Biochemist: The target is a DNA methylase adenine-specific domain-containing protein: MNVSSEQTGALMSPETQQLTSKALSLIEQSRYRMGTSQFVEAFIDQWAYLQTGLYPAKEEIPEELQPVAFELSHVLSAAMKRDPTSDVLGYVLSMSSFHKKGTNYFPTPPEIGRLLSLIVGSQSSTDFYEPCCGSGINAIHWMENLIENKGPEALAEASIYLEDIDPLMVKCCMLQLFHYFDSRDTTPKTLSIVGIDPLSRRTKNISYYAEKPPAPAATVAA

The starting minibinder, our first template, is: MRLFMILRDPERTAVVLRVDGEFHVVTLPNSEVPSEGYAALIAKAEREYRAGNGRPALPMERR

Folding the sequences together gives this model.
Amino acid sequence: MNVSSEQTGALMSPETQQLTSKALSLIEQSRYRMGTSQFVEAFIDQWAYLQTGLYPAKEEIPEELQPVAFELSHVLSAAMKRDPTSDVLGYVLSMSSFHKKGTNYFPTPPEIGRLLSLIVGSQSSTDFYEPCCGSGINAIHWMENLIENKGPEALAEASIYLEDIDPLMVKCCMLQLFHYFDSRDTTPKTLSIVGIDPLSRRTKNISYYAEKPPAPAATVAA
Amino acid sequence: MRLFMILRDPERTAVVLRVDGEFHVVTLPNSEVPSEGYAALIAKAEREYRAGNGRPALPMERR
Repeated sequence: MNVSSEQTGALMSPETQQLTSKALSLIEQSRYRMGTSQFVEAFIDQWAYLQTGLYPAKEEIPEELQPVAFELSHVLSAAMKRDPTSDVLGYVLSMSSFHKKGTNYFPTPPEIGRLLSLIVGSQSSTDFYEPCCGSGINAIHWMENLIENKGPEALAEASIYLEDIDPLMVKCCMLQLFHYFDSRDTTPKTLSIVGIDPLSRRTKNISYYAEKPPAPAATVAA
Repeated sequence: MRLFMILRDPERTAVVLRVDGEFHVVTLPNSEVPSEGYAALIAKAEREYRAGNGRPALPMERR
């Protein structure tokens, strides 16, 4: 079952809807220069690189559009900070006509994602695996459910393994998860987001592996 | 500042620091990651941050 991007937007708060509408307007400003799909790809590529220092961006954003990209990142960050459990990036990508014919990205409806996370949480697993993770929204809902049921310390012991065949989705997922971790000031013990074909297991040559460092013996809670 | 997490890919390691309520990232080639362990890596990342080689993770910095 697919939920339309309009339905996803209607479930966001009014303030978040205003920010995502501004984001779509900014993306539309790129049309005269490079097309909105090319701009979004270059924007996500550059933003993920600036966020992590990993995987230098392949496409450069034209100088004329750098102010647009700068403002877009601020608007999206503000939206994700305001509403860290909504699929802000998934919504914006869907509404900007980014989706190429033949790609498998469809946002998971918030109600279905929440239901799936509740089912997983009731099984008491501290590990989460998802092929075709998209923007990472299901992982976010799973982590929220874990925190709600067992507290943030349980997340620090959890391992999360995500895969997507589309390297752009891997970057999008890392961007959205980074904002989620910022909002909750905590991270899982292990996070793995890998660009990989889930059937052939051939890598797409992009992976983010994050680990929570061991607590030093001299550092005590104080 | 405190260490928040360590990210890596096959070529580089990014050390994510929490500084005054915001994420800052220091990224090193894997060849420059100290072999002595996490304490040495954290100390190097903190020195690089203090030397001005960190960057805010959210949102984009103006160029």

Where does it sit?

Structural biologist: Its first strand pairs with the target's strand at Y209, and its sheet covers target L54, F178 and F181, beside acidic D182 and D185. Its tail reaches the target helices carrying W47 and F70. Every binding verdict is a prediction from a modelled interface, so neither structures nor outcomes are measured. Mutations are always in the binder, made on the best design so far, the template.

Biochemist: Y38 contacts target E211 and P214, P59 meets target S73 and H74, and I6 and R63 make only glancing contact. Does I6→F/Y38→W/P59→Y/R63→I make the association less stable?

Structural biologist: No, predicted stability is about the same, so the template stays. F6 adds a backbone hydrogen bond to target E211, while W38 and Y59 cover much the same surfaces.

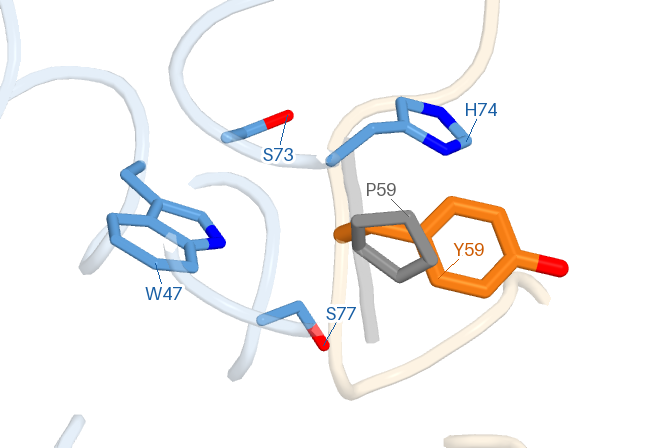
P59→Y near target S73 and H74, with the old side chain gray, the new orange and target residues blue. Throughout, dashed lines are the polar contacts of just the one model drawn; the text follows the consensus of the predictions, so the two can differ.

Biochemist: M5 rests on target F178 and A210, R8 pairs with target Y209, and M60 nestles against target W47 and F70. Your call on M5→R/R8→S/M60→N/R63→Y: keep, cut or indifferent?

Structural biologist: Cut; predicted binding worsens greatly, and no reliable pose emerges. Making two hydrophobic contacts polar may be responsible.

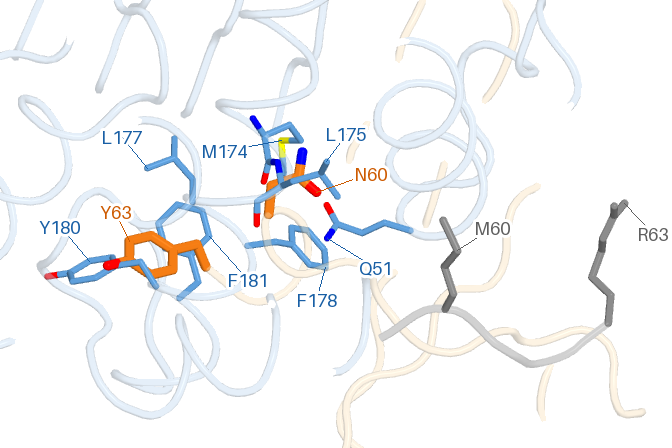
M60→N/R63→Y overlaid on the template's pose, with target Q51, F178 and F181.

Biochemist: Assume M5→F alone, at that contact with target F178 and A210. Is binding predicted to drop?

Structural biologist: No, it's predicted to stay level. F5 meets target F181, T187, A210 and E211, suggesting room for a ring but no advantage.

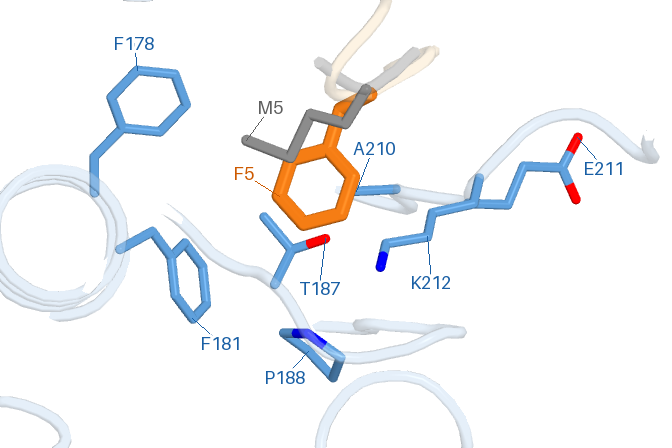
M5→F among target F178, F181 and A210.

Biochemist: F4 lies against target F181 and D185 through T187, while A57 grazes target Q51 and F178. Might F4→Y/A57→F make a weaker binder?

Structural biologist: Yes, it's predicted to be weaker. F57 settles against target Q51 and F178, but Y4 leaves its patch, perhaps because the hydroxyl fits poorly.

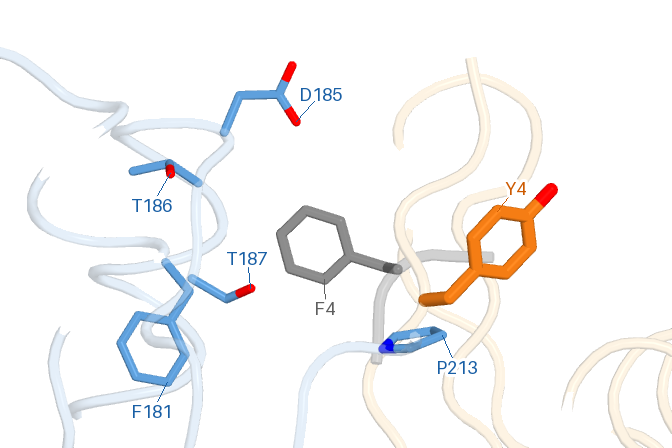
F4→Y with target F181, D185 and T187.

Biochemist: F23 touches target D182, and R55 hydrogen-bonds to the target backbone at L50 and T52. Claim: I6→D/F23→M/R55→T/M60→T beats the template. Agree or disagree?

Structural biologist: Disagree; predicted binding is far worse, with no dependable placement. Losing the hydrophobic M60 is one possible cause among four mutations.

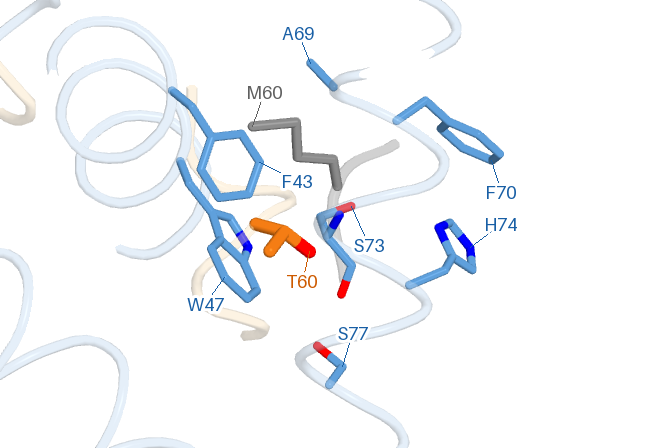
M60→T overlaid on the template's pose, near target W47, F70 and S73.

Biochemist: L7 contacts target T52, L54, M174, F178 and A210; D9 touches target L54 and Y55. Judge L7→A/D9→M: does binding drop?

Structural biologist: Yes, predicted binding drops sharply. A7 retains only target A210, and M9 only target L54. Alanine probably leaves a hydrophobic hollow unfilled, though M9 may contribute.

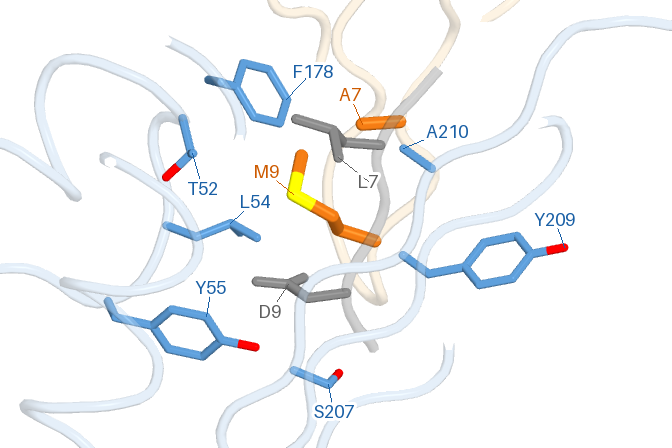
L7→A/D9→M beside target L54, Y55 and A210.

Biochemist: R2 forms a salt bridge with target D185. Does R2→K/A57→Y destabilize the association?

Structural biologist: Yes, the modelled association is less stable. Y57 engages target Q51 and F178, but the salt bridge and several hydrogen bonds elsewhere disappear. Lysine's shorter reach or the bulk at 57 could be responsible.

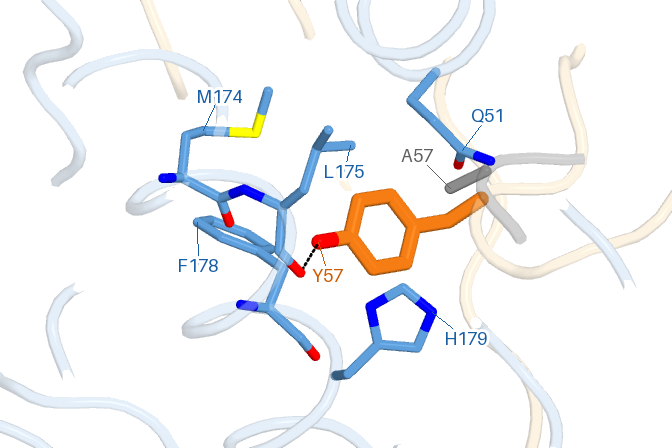
A57→Y near target Q51 and F178.

Biochemist: M60 touches target F43, Q46, W47, L50, F70 and S73. Keep, cut or indifferent on M60→I?

Structural biologist: Keep; predicted binding improves, and this becomes the template. I60 loses target Q46 and F70, while binder M5 gains target F181. A less flexible hydrophobic side chain may help, but the contacts don't clearly explain the gain.

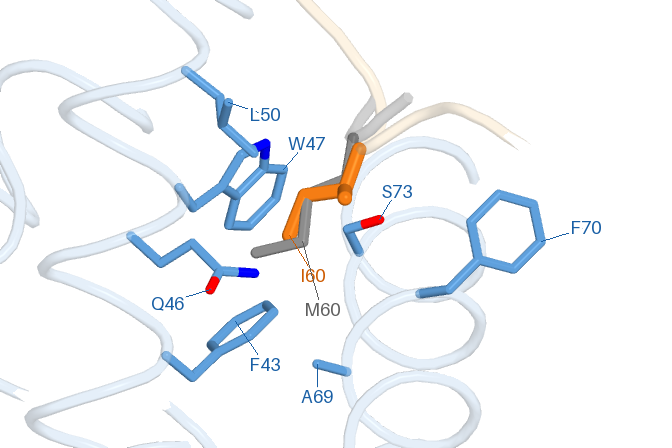
M60→I among target F43, W47 and L50.

Biochemist: M5 now touches target F178, F181, T187 and A210, and R55 bonds to target L50's backbone. With M5→L/R55→N, is binding predicted to drop?

Structural biologist: Yes, it's predicted to drop steeply. L5 loses target F181 and T187, and N55 makes no lasting contact. Both replacements may lack the necessary reach.

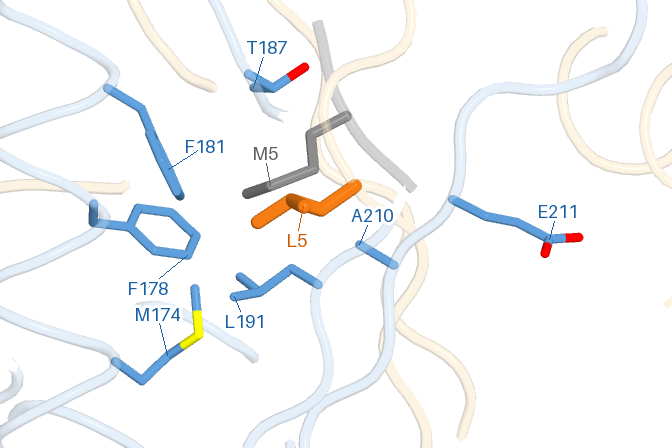
M5→L near target F178, F181 and T187.

Biochemist: R18 forms salt bridges with target D182 and D185. I wonder whether M5→G/R18→K makes a weaker binder.

Structural biologist: Yes, far weaker in the prediction. K18 keeps both bridges but loses a hydrogen bond to target D182's backbone. G5 has no stable contact, so lost hydrophobic packing seems the likelier cause.

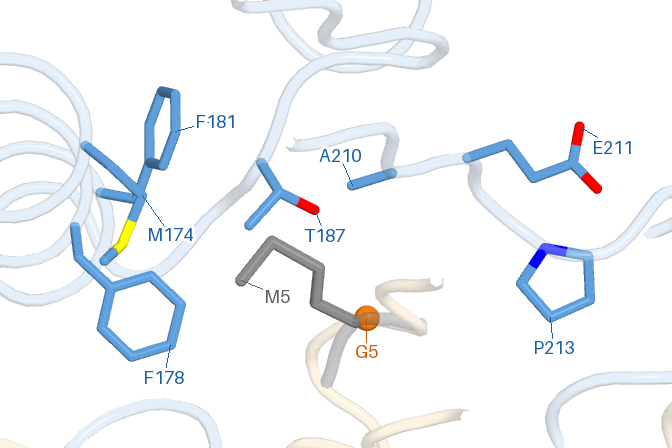
M5→G with target F178, F181 and A210.

Biochemist: Here L7 meets target T52, L54, Y208 and A210, and I60 meets target F43, W47, L50 and S73. Claim: L7→I/I60→F binds better. Agree?

Structural biologist: Disagree; it's predicted to be about equal. I7 keeps the same partners, and F60 touches more, including target F70. Both positions seem to accept alternative hydrophobic shapes.

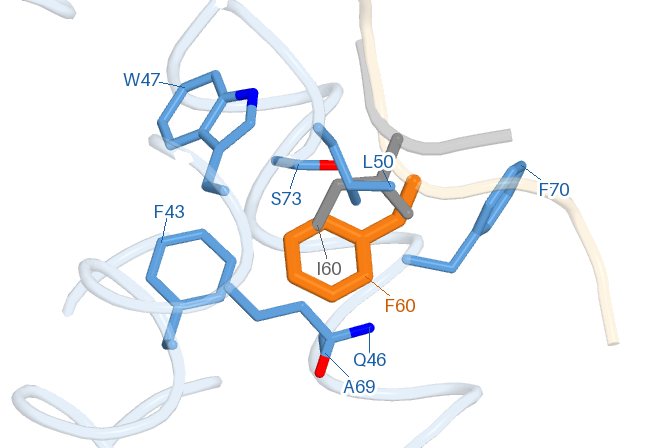
I60→F among target F43, W47 and F70.

Biochemist: R2 and R18 hold the target's acidic patch, L7 its hydrophobic patch, and A57 touches its Q51. Judge R2→H/L7→P/R18→V/A57→F: does binding drop?

Structural biologist: Yes, predicted binding plunges, leaving no trustworthy pose. Proline may disrupt the first strand, and losing both arginines probably compounds that.

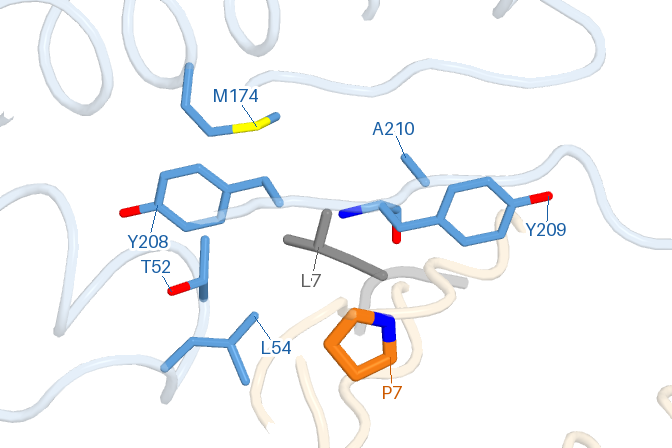
L7→P overlaid on the template's pose, near target L54, Y208 and A210.

Biochemist: R8 pairs backbones with target Y209 and forms a salt bridge with target E211. Does R8→Y make the association less stable?

Structural biologist: No, computed stability is about the same. Y8 keeps the pairing and packing with target Y209, suggesting that the salt bridge is dispensable.

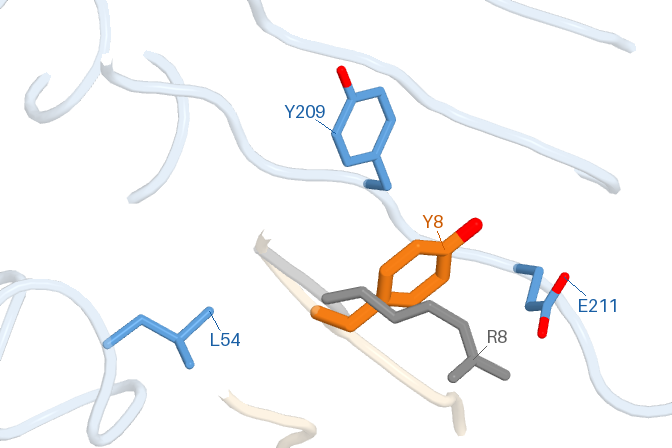
R8→Y beside target Y209 and E211.

Biochemist: L3 rests on target P213, and D9 on target L54 and Y55. Your call on L3→P/D9→S?

Structural biologist: Keep; predicted binding improves, giving a new template. Both positions retain their partners, so contacts don't explain it. Proline might stiffen the chain, or neutral serine might suit that nonpolar surface better.

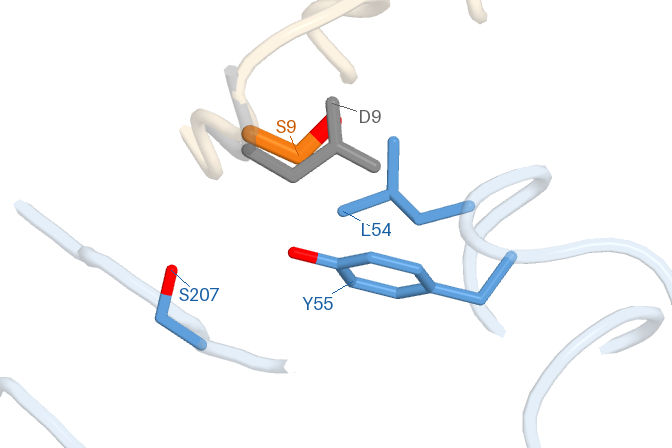
D9→S near target L54 and Y55.

Biochemist: In this template L7 touches target T52, M174 and A210, and A14 skims target T52. V16 and F23 both meet target F178. Assume L7→I/A14→S/V16→I/F23→L. Is binding predicted to drop?

Structural biologist: No, it's predicted to rise, and this becomes the template. I7 trades target M174 for L54, F178 and Y208, S14 hydrogen-bonds to target T52's backbone, and I16 and L23 keep their predecessors' partners. The new bond and adjusted packing plausibly help, but no mutation can be credited alone.

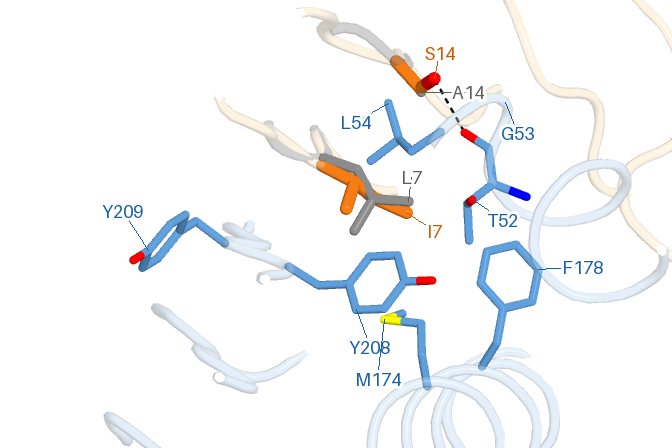
L7→I/A14→S with target T52, L54 and F178.

Biochemist: V25 only brushes target L50 through G53. Could you tell me whether V25→L weakens the binder?

Structural biologist: Not weaker, just equivalent in the prediction. L25 reaches target Q51 and T52, while binder I6 loses packing against target E211, possibly an even trade.

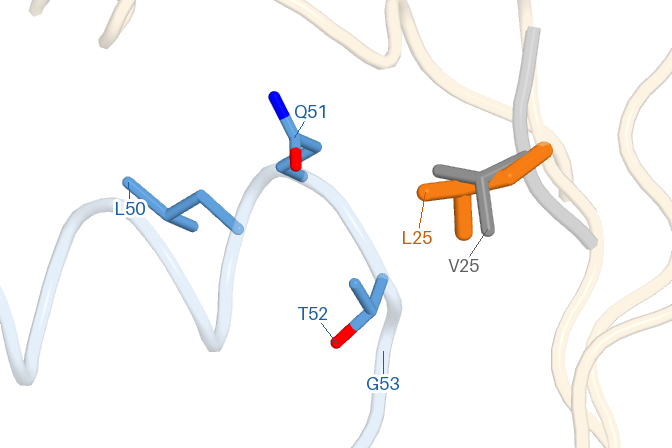
V25→L beside target Q51 and T52.

Biochemist: R8 still engages target Y209 and E211, and P10 grazes target Y55 and S207. Claim: R8→H/P10→L beats the template. Agree or disagree?

Structural biologist: Disagree; predicted binding is about equal. H8 preserves the backbone pairing and hydrogen-bonds to target E211, while L10 stays peripheral. Again, the backbone seems to matter most at position 8.

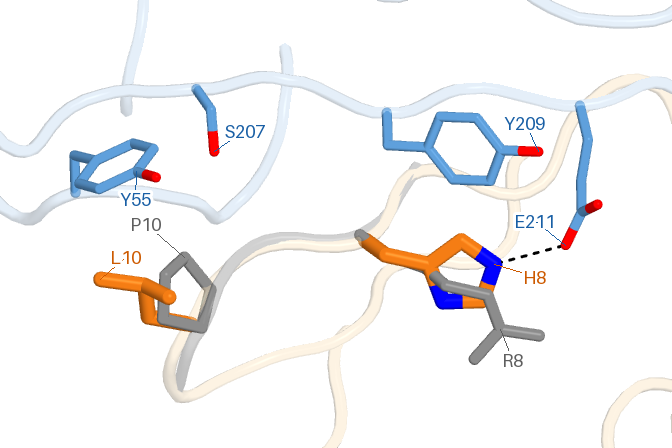
R8→H/P10→L near target Y55, Y209 and E211.

Biochemist: Which design ranks highest overall?

Structural biologist: The one carrying L3→P/L7→I/D9→S/A14→S/V16→I/F23→L/M60→I, predicted to bind far better than the start: MRPFMIIRSPERTSVILRVDGELHVVTLPNSEVPSEGYAALIAKAEREYRAGNGRPALPIERR

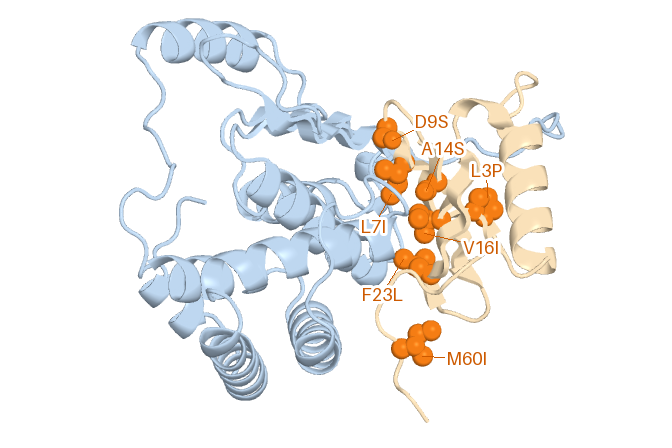
The final complex, with the target pale blue, the binder pale orange and side chains that differ from the start as orange spheres.

Biochemist: What does this target want from a binder?

Structural biologist: The predictions favor a strand paired with the target backbone at Y209 and E211, carrying substantial hydrophobic side chains. That means phenylalanine at binder position 4, methionine or phenylalanine at 5, and isoleucine or leucine at 7, together covering target L54, F178, F181 and A210.

Around that core, they favor arginines at 2 and 18 facing the target's acidic patch. Proline 3 with serine 9 helps as a pair, as does the group of serine 14 and aliphatic residues at 7, 16 and 23. Isoleucine is favored over methionine at 60, although it makes no steady target contact in the final model. Positions 8 and 25 tolerate the substitutions tried.

The predictions argue against small residues at 5 or 7, charge at 5, proline at 7, tyrosine at 4, shorter residues at 55, aromatics at 57 and polar residues at 60. Each warning comes from combined mutations, so individual blame remains an inference.